Mutating a helical minibinder against an EthD family reductase

The binder covers a mostly helical surface of an EthD family reductase. Alanines and glycines leave this surface low in relief around a phenylalanine, with charged residues at its edges. The structures here are computed rather than measured, so every outcome and every effect on binding is a prediction.

Target sequence: MAASIIVLYENTAGATFDLDYYLTKHMPLVSERFARFGLKGWRVTRSAGTLDGSDPKFSIAAILDFETPDQFKQAVAAEGAAVFGDVPNFSNTDPVVMISEVVGAA

Starting binder, 87 residues: GSYSAEEQKEAIEKVVRFLMRMVRALAQGASEDEIDEVEAELEKLKDDMSEDAFREMKEVLEKYRKRVRARRGMRQLRRRASSLRSQ

Computed backbone of the complex, before any changes:
Amino acid sequence: MAASIIVLYENTAGATFDLDYYLTKHMPLVSERFARFGLKGWRVTRSAGTLDGSDPKFSIAAILDFETPDQFKQAVAAEGAAVFGDVPNFSNTDPVVMISEVVGAA
Amino acid sequence: GSYSAEEQKEAIEKVVRFLMRMVRALAQGASEDEIDEVEAELEKLKDDMSEDAFREMKEVLEKYRKRVRARRGMRQLRRRASSLRSQ
Repeated sequence: MAASIIVLYENTAGATFDLDYYLTKHMPLVSERFARFGLKGWRVTRSAGTLDGSDPKFSIAAILDFETPDQFKQAVAAEGAAVFGDVPNFSNTDPVVMISEVVGAA
Repeated sequence: GSYSAEEQKEAIEKVVRFLMRMVRALAQGASEDEIDEVEAELEKLKDDMSEDAFREMKEVLEKYRKRVRARRGMRQLRRRASSLRSQ
């Protein structure tokens, strides 16, 4: 079952995020370290707002597509120290990391 | 000994849970004592991960330990400078 890993960075007061570092340093590191574990691609979004005009709860989301959810767990066990150890270089928050199975698409 | 497929899956899950706890603790500003506790936990998991993974986790902990020590040193220097200005 294909997986989408959904990574969310909170938009609370005092939260900081260095998007340039994230796109030019962190995500290339992710690609390098996770490629052999079935990483198919990724995309990063920055919140453009909410439908009701309230502040978004999360400012940045990354979606990583893997061949299976178990391969992501294998990647994290093997390479996760380097990847998660890099987080303080671009964020002062803990990411939410959701392992999701793709159960439909168009 | 070698691990069965089921034992390997359990080891992977233990390592992932530990890593996420470690990363969260460090992000929340772990003290040197807390870093020592995390390192002791990591030593117990040595056989559940590759040599390279273990080494990289230890490197992360050491980087954070140095950061904590640097912050402590800077606070001490600032206290001295503030004390001198108040004389």

The binder's first helix lays I12, V15, V16, L19, M20 and V23 along the target from K73 to F84. On either side, binder E13 and R24 form salt bridges with target K73 and D94. The third helix adds A53, M57 and V60, and pairs E56 with target R33. Each variant is made from the best design so far, called the template, and compared with it. Mutations always refer to the binder.

1. What does V15->L + M20->F + Q28->N + R67->K do? It scores far below the template. Binder F20 keeps target F84 and reaches V97, and L15 still meets target A77, while N28 and K67 only graze the surface. Elsewhere, binder V16, A53 and V60 lose contact with target A77, A78 and A81, respectively. The bulkier side chains may prop the helices off these alanines, though no single mutation can be blamed.

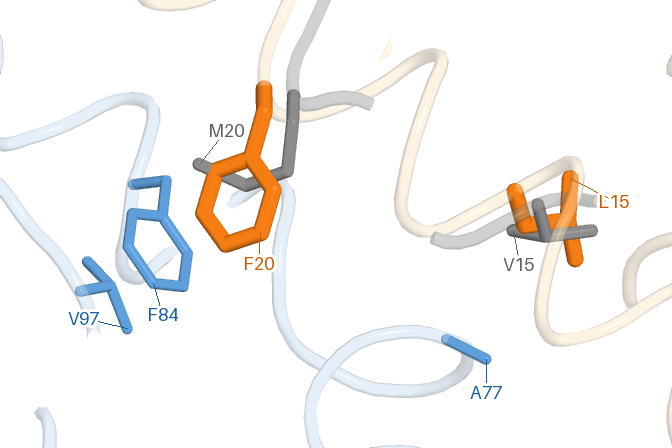
M20->F and V15->L beside target A77, F84 and V97, with old side chains gray, new ones orange and target residues blue. Only one of the repeated predictions is pictured each time, with dashes for its possible hydrogen bonds; the text counts only contacts that most of the models share.

2. Does I12->V make a difference? The variant scores level with the template, which stays. Valine is one carbon smaller but rests against the same target residues, K73, Q74 and A77, so that carbon seems dispensable.

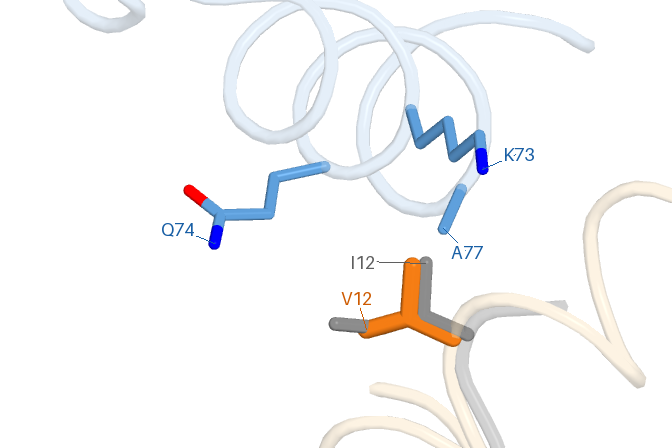
I12->V with target K73, Q74 and A77.

3. How does L19->M fare? It scores below the template. Leucine meets target G80, while methionine also reaches V76, A81 and F84, and new contacts appear farther along the first helix. However, binder V16 and A53 leave target A77 and A78, suggesting a shifted fit that touches more without suiting the surface better.

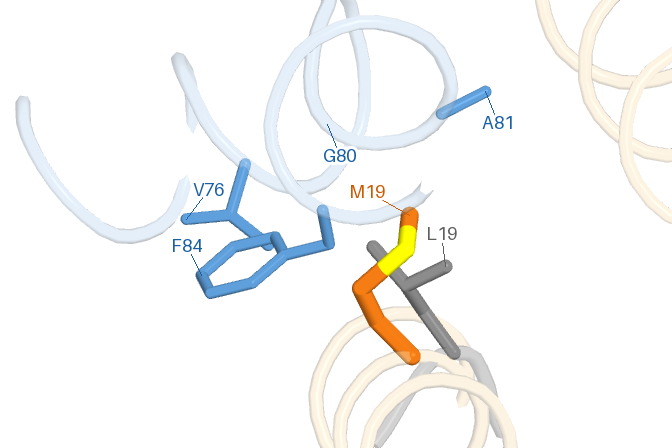
L19->M with target V76, G80, A81 and F84.

4. What comes of V15->M + V16->M + L19->I + R67->V? This variant scores far below the template and cannot be placed reliably on the target. Binder V15, V16 and L19 normally cover the target between K73 and G80. Reshaping them together may spoil that fit, but there are no dependable new contacts to confirm it.

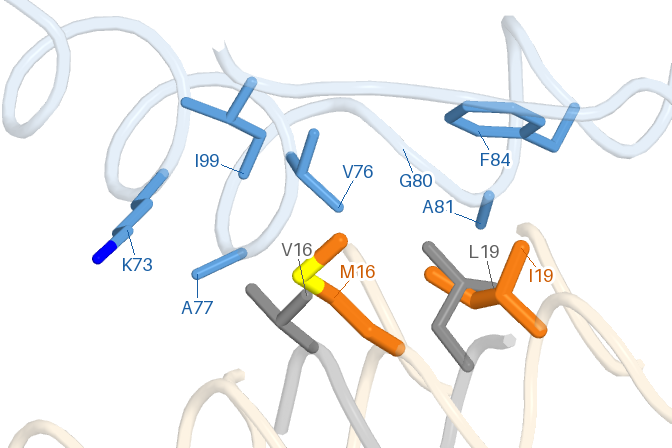
L19->I and V16->M with target residues including K73, V76, A77 and G80.

5. What happens with V60->S? The result scores below the template. On the third helix, valine lies against target A81 and G85, whereas serine finds no lasting partner. The salt bridge from binder R24 to target D94 also goes. A small polar side chain is probably a poor match for this nonpolar patch.

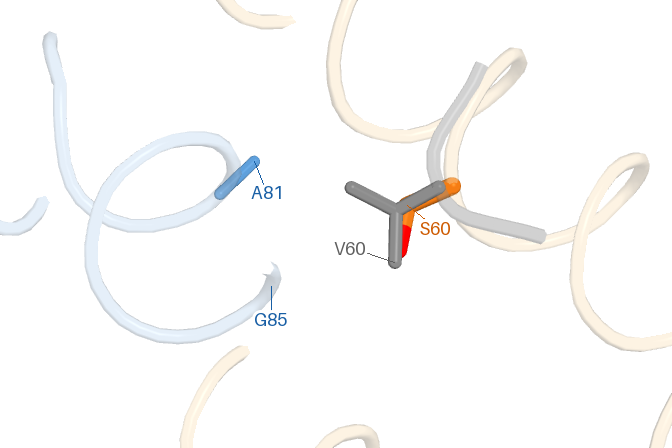
V60->S with target A81 and G85.

6. Where does V23->M land? It scores above the template and takes its place. Both side chains sit against target F84, and binder V60 loses its contact with target G85. The longer, flexible methionine may mold better to the aromatic ring, although the contacts alone do not explain the gain.

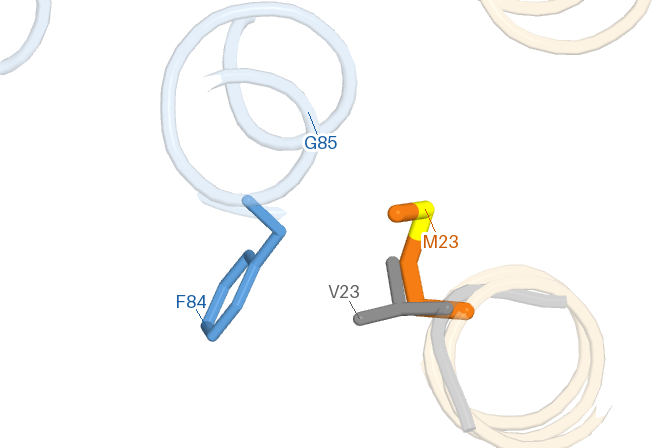
V23->M with target F84 and G85.

7. Does S2->N matter? It scores about the same as the template and is not kept. Neither residue engages the target from this loop at the start of the binder.

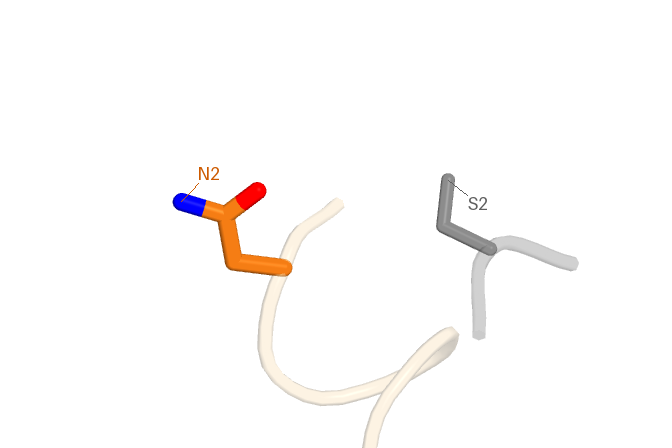
S2->N, with the old binder laid onto the new pose and no target residue near enough to draw.

8. What about V15->A + L19->A + M23->L + A53->L? The combination scores far below the template, and its position on the target is uncertain. The original residues cover target A77, A78, G80, A81 and F84. Trimming the first helix while adding bulk to the third plausibly makes the binding face uneven.

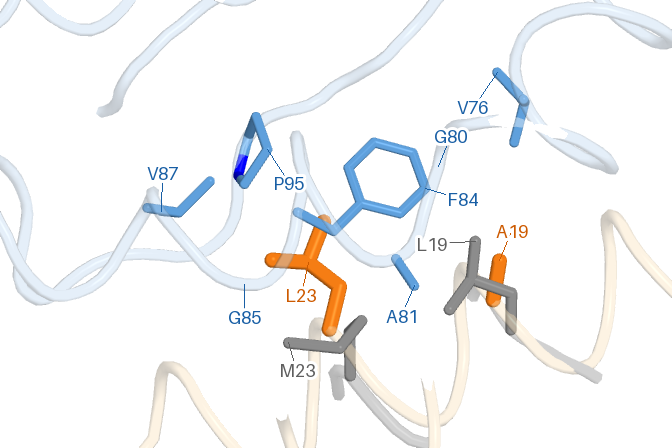
M23->L and L19->A with target residues including G80, A81 and F84.

9. How does M20->W + R24->N + A27->N + V60->P turn out? It scores far below the template. Binder W20 extends from target F84 to P95 and V97, and N27 gains a hydrogen bond to target D94, which position 24 still only brushes. Binder P60 gives up valine's contact with target A81. Proline also tends to break helices and may outweigh the additions, but its effect is not isolated.

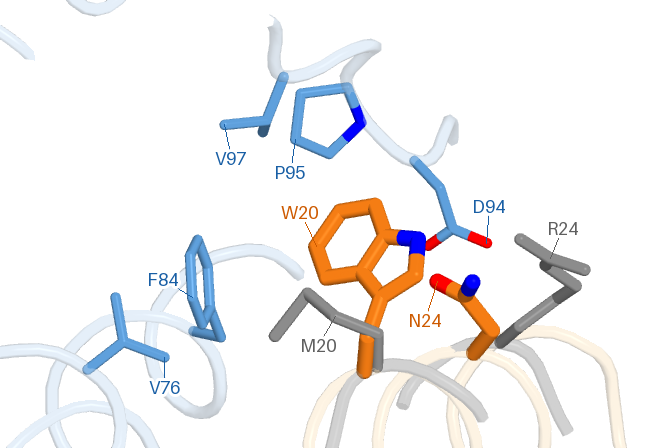
M20->W and R24->N with target V76, F84, D94, P95 and V97.

10. What does E56->D change? The variant scores on a par with the template, so E56 stays. The shorter acid keeps both the salt bridge to target R33 and the like-charged neighbor, target E79, apparently leaving attraction and repulsion in a similar balance.

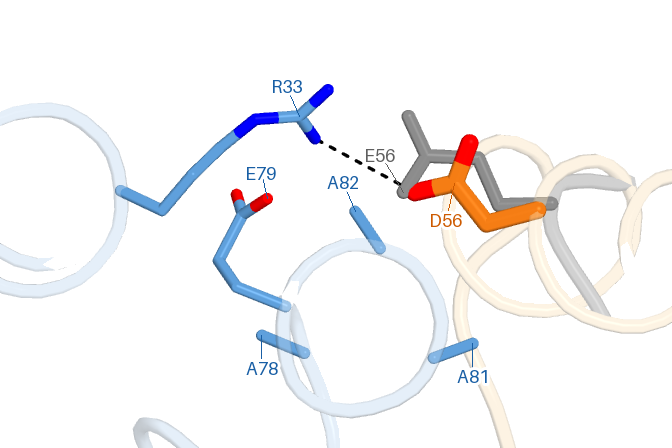
E56->D with target R33, A78, E79, A81 and A82.

11. Does R79->G have an effect? It scores level with the template and is left behind. Glycine can loosen a helix, but this part of the third helix has no stable contact with the target before or after.

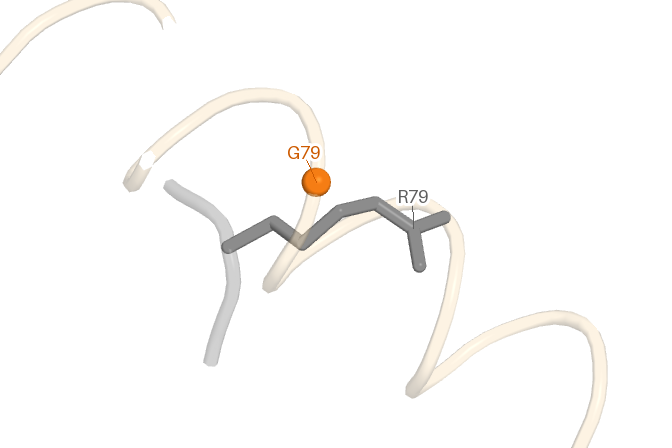
R79->G, with no target residue close enough to show.

12. What follows from L19->T + L26->I + A27->V + M57->F? The variant scores above the template, and all four mutations are carried forward. Binder T19 keeps target G80 and trades A81 for V76 and F84, while F57 stays on target A81. Previously unengaged, position 26 now meets target G85 and P88. Where alanine only skimmed target D94, binder V27 nestles against V87, P88, N92, T93 and D94. Binder M20 also gains target V97, and M23 gains V87 and D94, though binder V16 and A53 leave target A77 and A78. Broader packing toward the target's loop may explain the gain, but the credit belongs to the set.

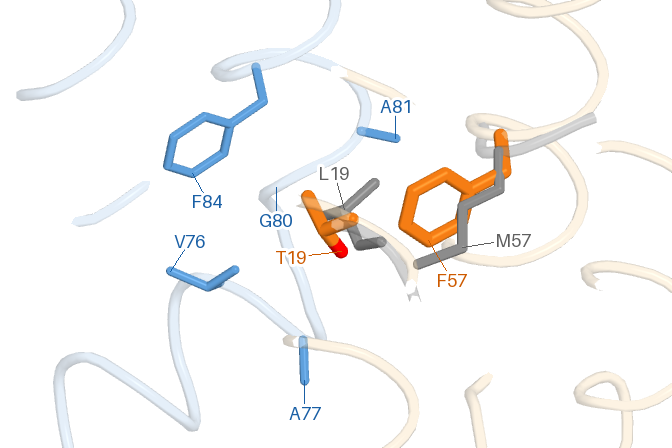
L19->T and M57->F with target V76, A77, G80, A81 and F84.

13. How does Q28->K + E56->D + Y64->N + R85->A compare? It scores about even with the template, which is retained. Binder K28 loses glutamine's hydrogen bond to target D94. Binder N64 loses tyrosine's hydrogen bond to the target G85 backbone and its contact with P88, and V60 leaves target A81. Binder D56 still pairs with target R33, and position 85 remains unengaged. The contacts do not explain why these losses cost so little.

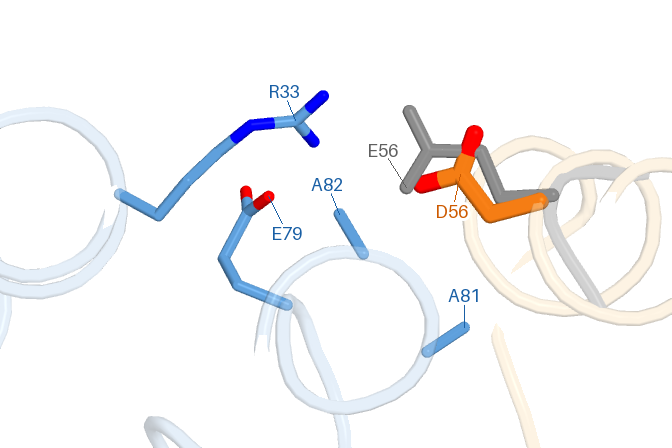
E56->D with target R33, E79, A81 and A82.

14. And Q87->N? This one scores much like the template and is not adopted. The binder's last residue lies in a loop, where neither amide makes a lasting contact with the target.

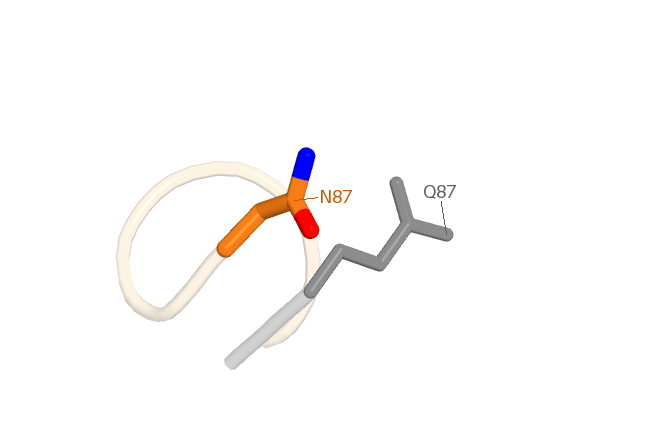
Q87->N, with the old binder overlaid on the new pose and no target residue within drawing range.

15. What does Q28->K do alone? It scores level with the template, so Q28 remains. The hydrogen bond to target D94 disappears, as do that aspartate's salt bridge with binder R24 and its contact with binder V27. Binder M20 also leaves target V97. The polar links at this edge seem to add little, perhaps because water competes for them.

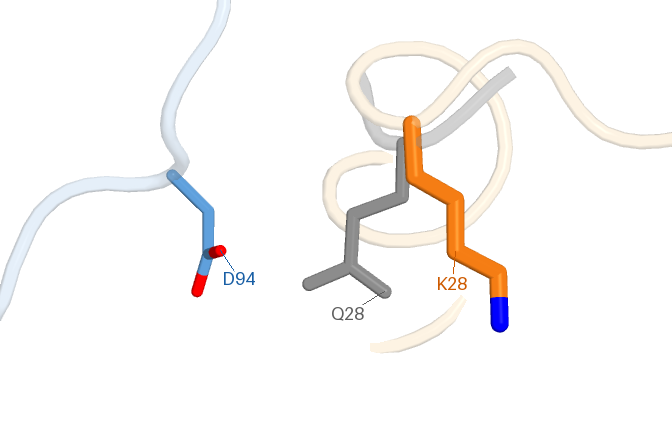
Q28->K with target D94.

16. Where does T19->F + M22->I + R24->H + F57->W end up? It scores below the template. Binder F19 swaps target G80 for A77, while W57 spreads from target A81 onto G80 and F84. Binder I22 loses methionine's faint contacts. At target D94, binder H24 replaces the salt bridge with a hydrogen bond, and binder M23, V27 and Q28 lose touch. The larger rings may crowd the shallow center and shift the helix away from the loop.

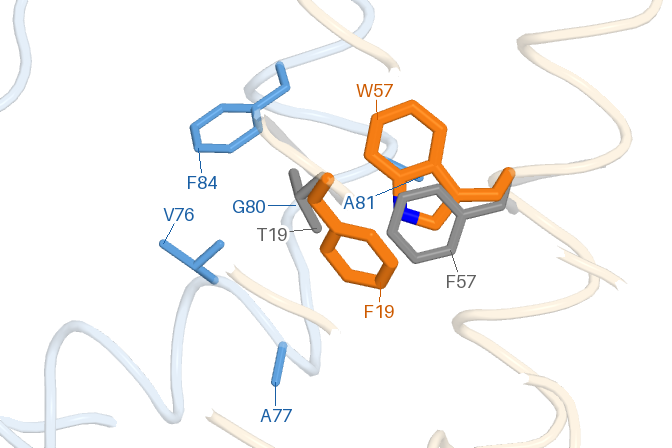
T19->F and F57->W with target V76, A77, G80, A81 and F84.

17. What is the effect of M23->Y? The variant scores below the template. Tyrosine keeps methionine's contacts with target F84, V87, D94 and P95 and adds a hydrogen bond to the T93 backbone. Yet binder M20 loses target V97, and binder V27 and Q28 lose target D94. The rigid ring probably fits at its neighbors' expense.

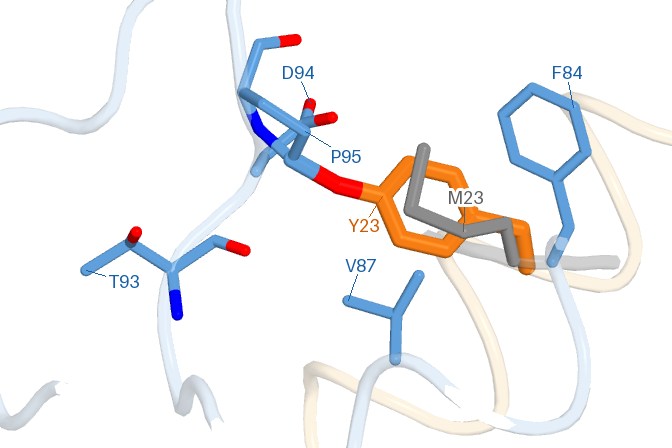
M23->Y with target F84, V87, T93, D94 and P95.

18. How does V15->L + M23->G + E56->Y + R67->L perform? It scores far below the template, and no reliable arrangement on the target emerges. Glycine removes the side chain that lay between target F84 and P95, and tyrosine removes the charge that paired with target R33. Either could matter, as could the extra bulk beside target A77 or the change near P88.

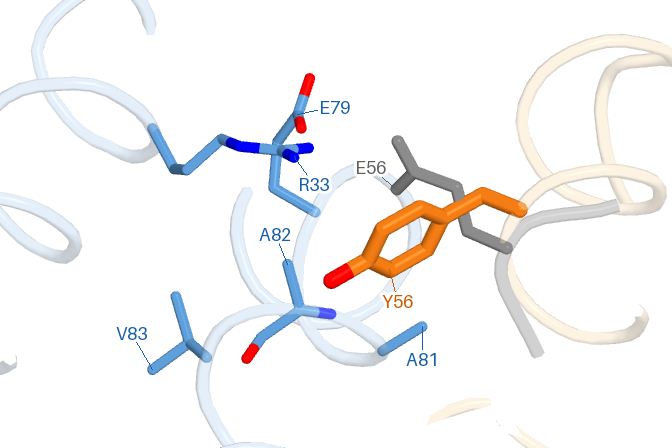
E56->Y near target R33 and E79, with the variant laid onto the earlier design's pose.

19. What results from V16->A + M20->N + I26->L + F57->S? It scores about the same as the template, which stands. Binder A16 keeps target V76 but loses K73, and N20 keeps target F84 but loses V97. Binder L26 and S57 only brush target P88 and A81. A new salt bridge from binder K9 to target D70, and contact between binder M22 and target A81, may compensate.

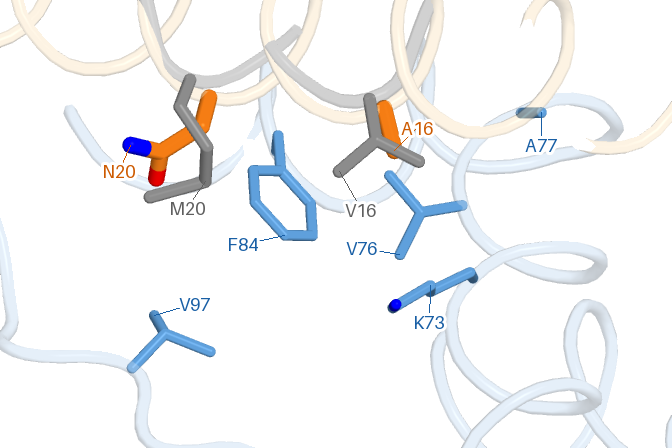
V16->A and M20->N with target K73, V76, A77, F84 and V97.

The best design overall is variant 12, which scores above the starting binder and has a confidently predicted interface. It carries L19->T + V23->M + L26->I + A27->V + M57->F.

Final sequence: GSYSAEEQKEAIEKVVRFTMRMMRAIVQGASEDEIDEVEAELEKLKDDMSEDAFREFKEVLEKYRKRVRARRGMRQLRRRASSLRSQ

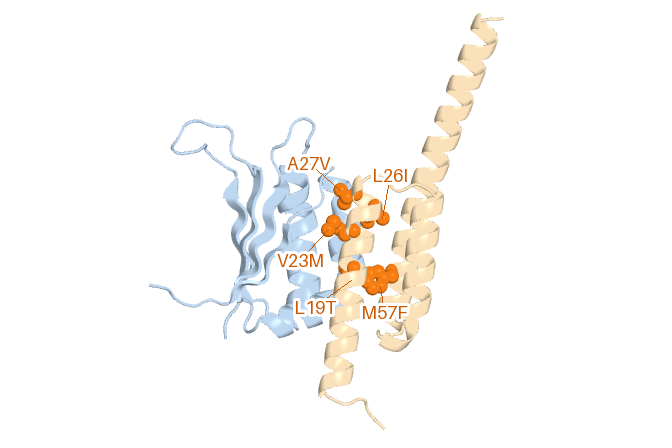
The whole final complex, with the target pale blue, the binder pale orange and side chains that differ from the start as orange spheres.

The predictions favor a largely nonpolar first helix that runs from target K73, across F84, to the loop around D94. The clearest preference is at binder position 23, where flexible methionine against target F84 scores above both valine and tyrosine. Compact, branched T19, I26 and V27 are favored as a group with F57. Modest nonpolar residues at binder positions 12, 15 and 16 cover the area around target V76 and A77, with isoleucine or valine serving equally at 12. On the third helix, valine is favored over serine at 60, facing target A81, and either acid at 56 pairs with target R33.

The predictions argue against methionine at binder position 19, tyrosine at 23 and serine at 60. Combinations that put large rings at 19 or 20, glycine at 23 or proline at 60 also fare poorly, as do all those that replace V15, though individual blame is uncertain. The tested changes near the binder's ends, and the hydrogen bonds from Q28 and Y64, matter little. Added contacts alone do not ensure better predicted binding on this shallow surface, which appears to favor side chains that fit without displacing their neighbors.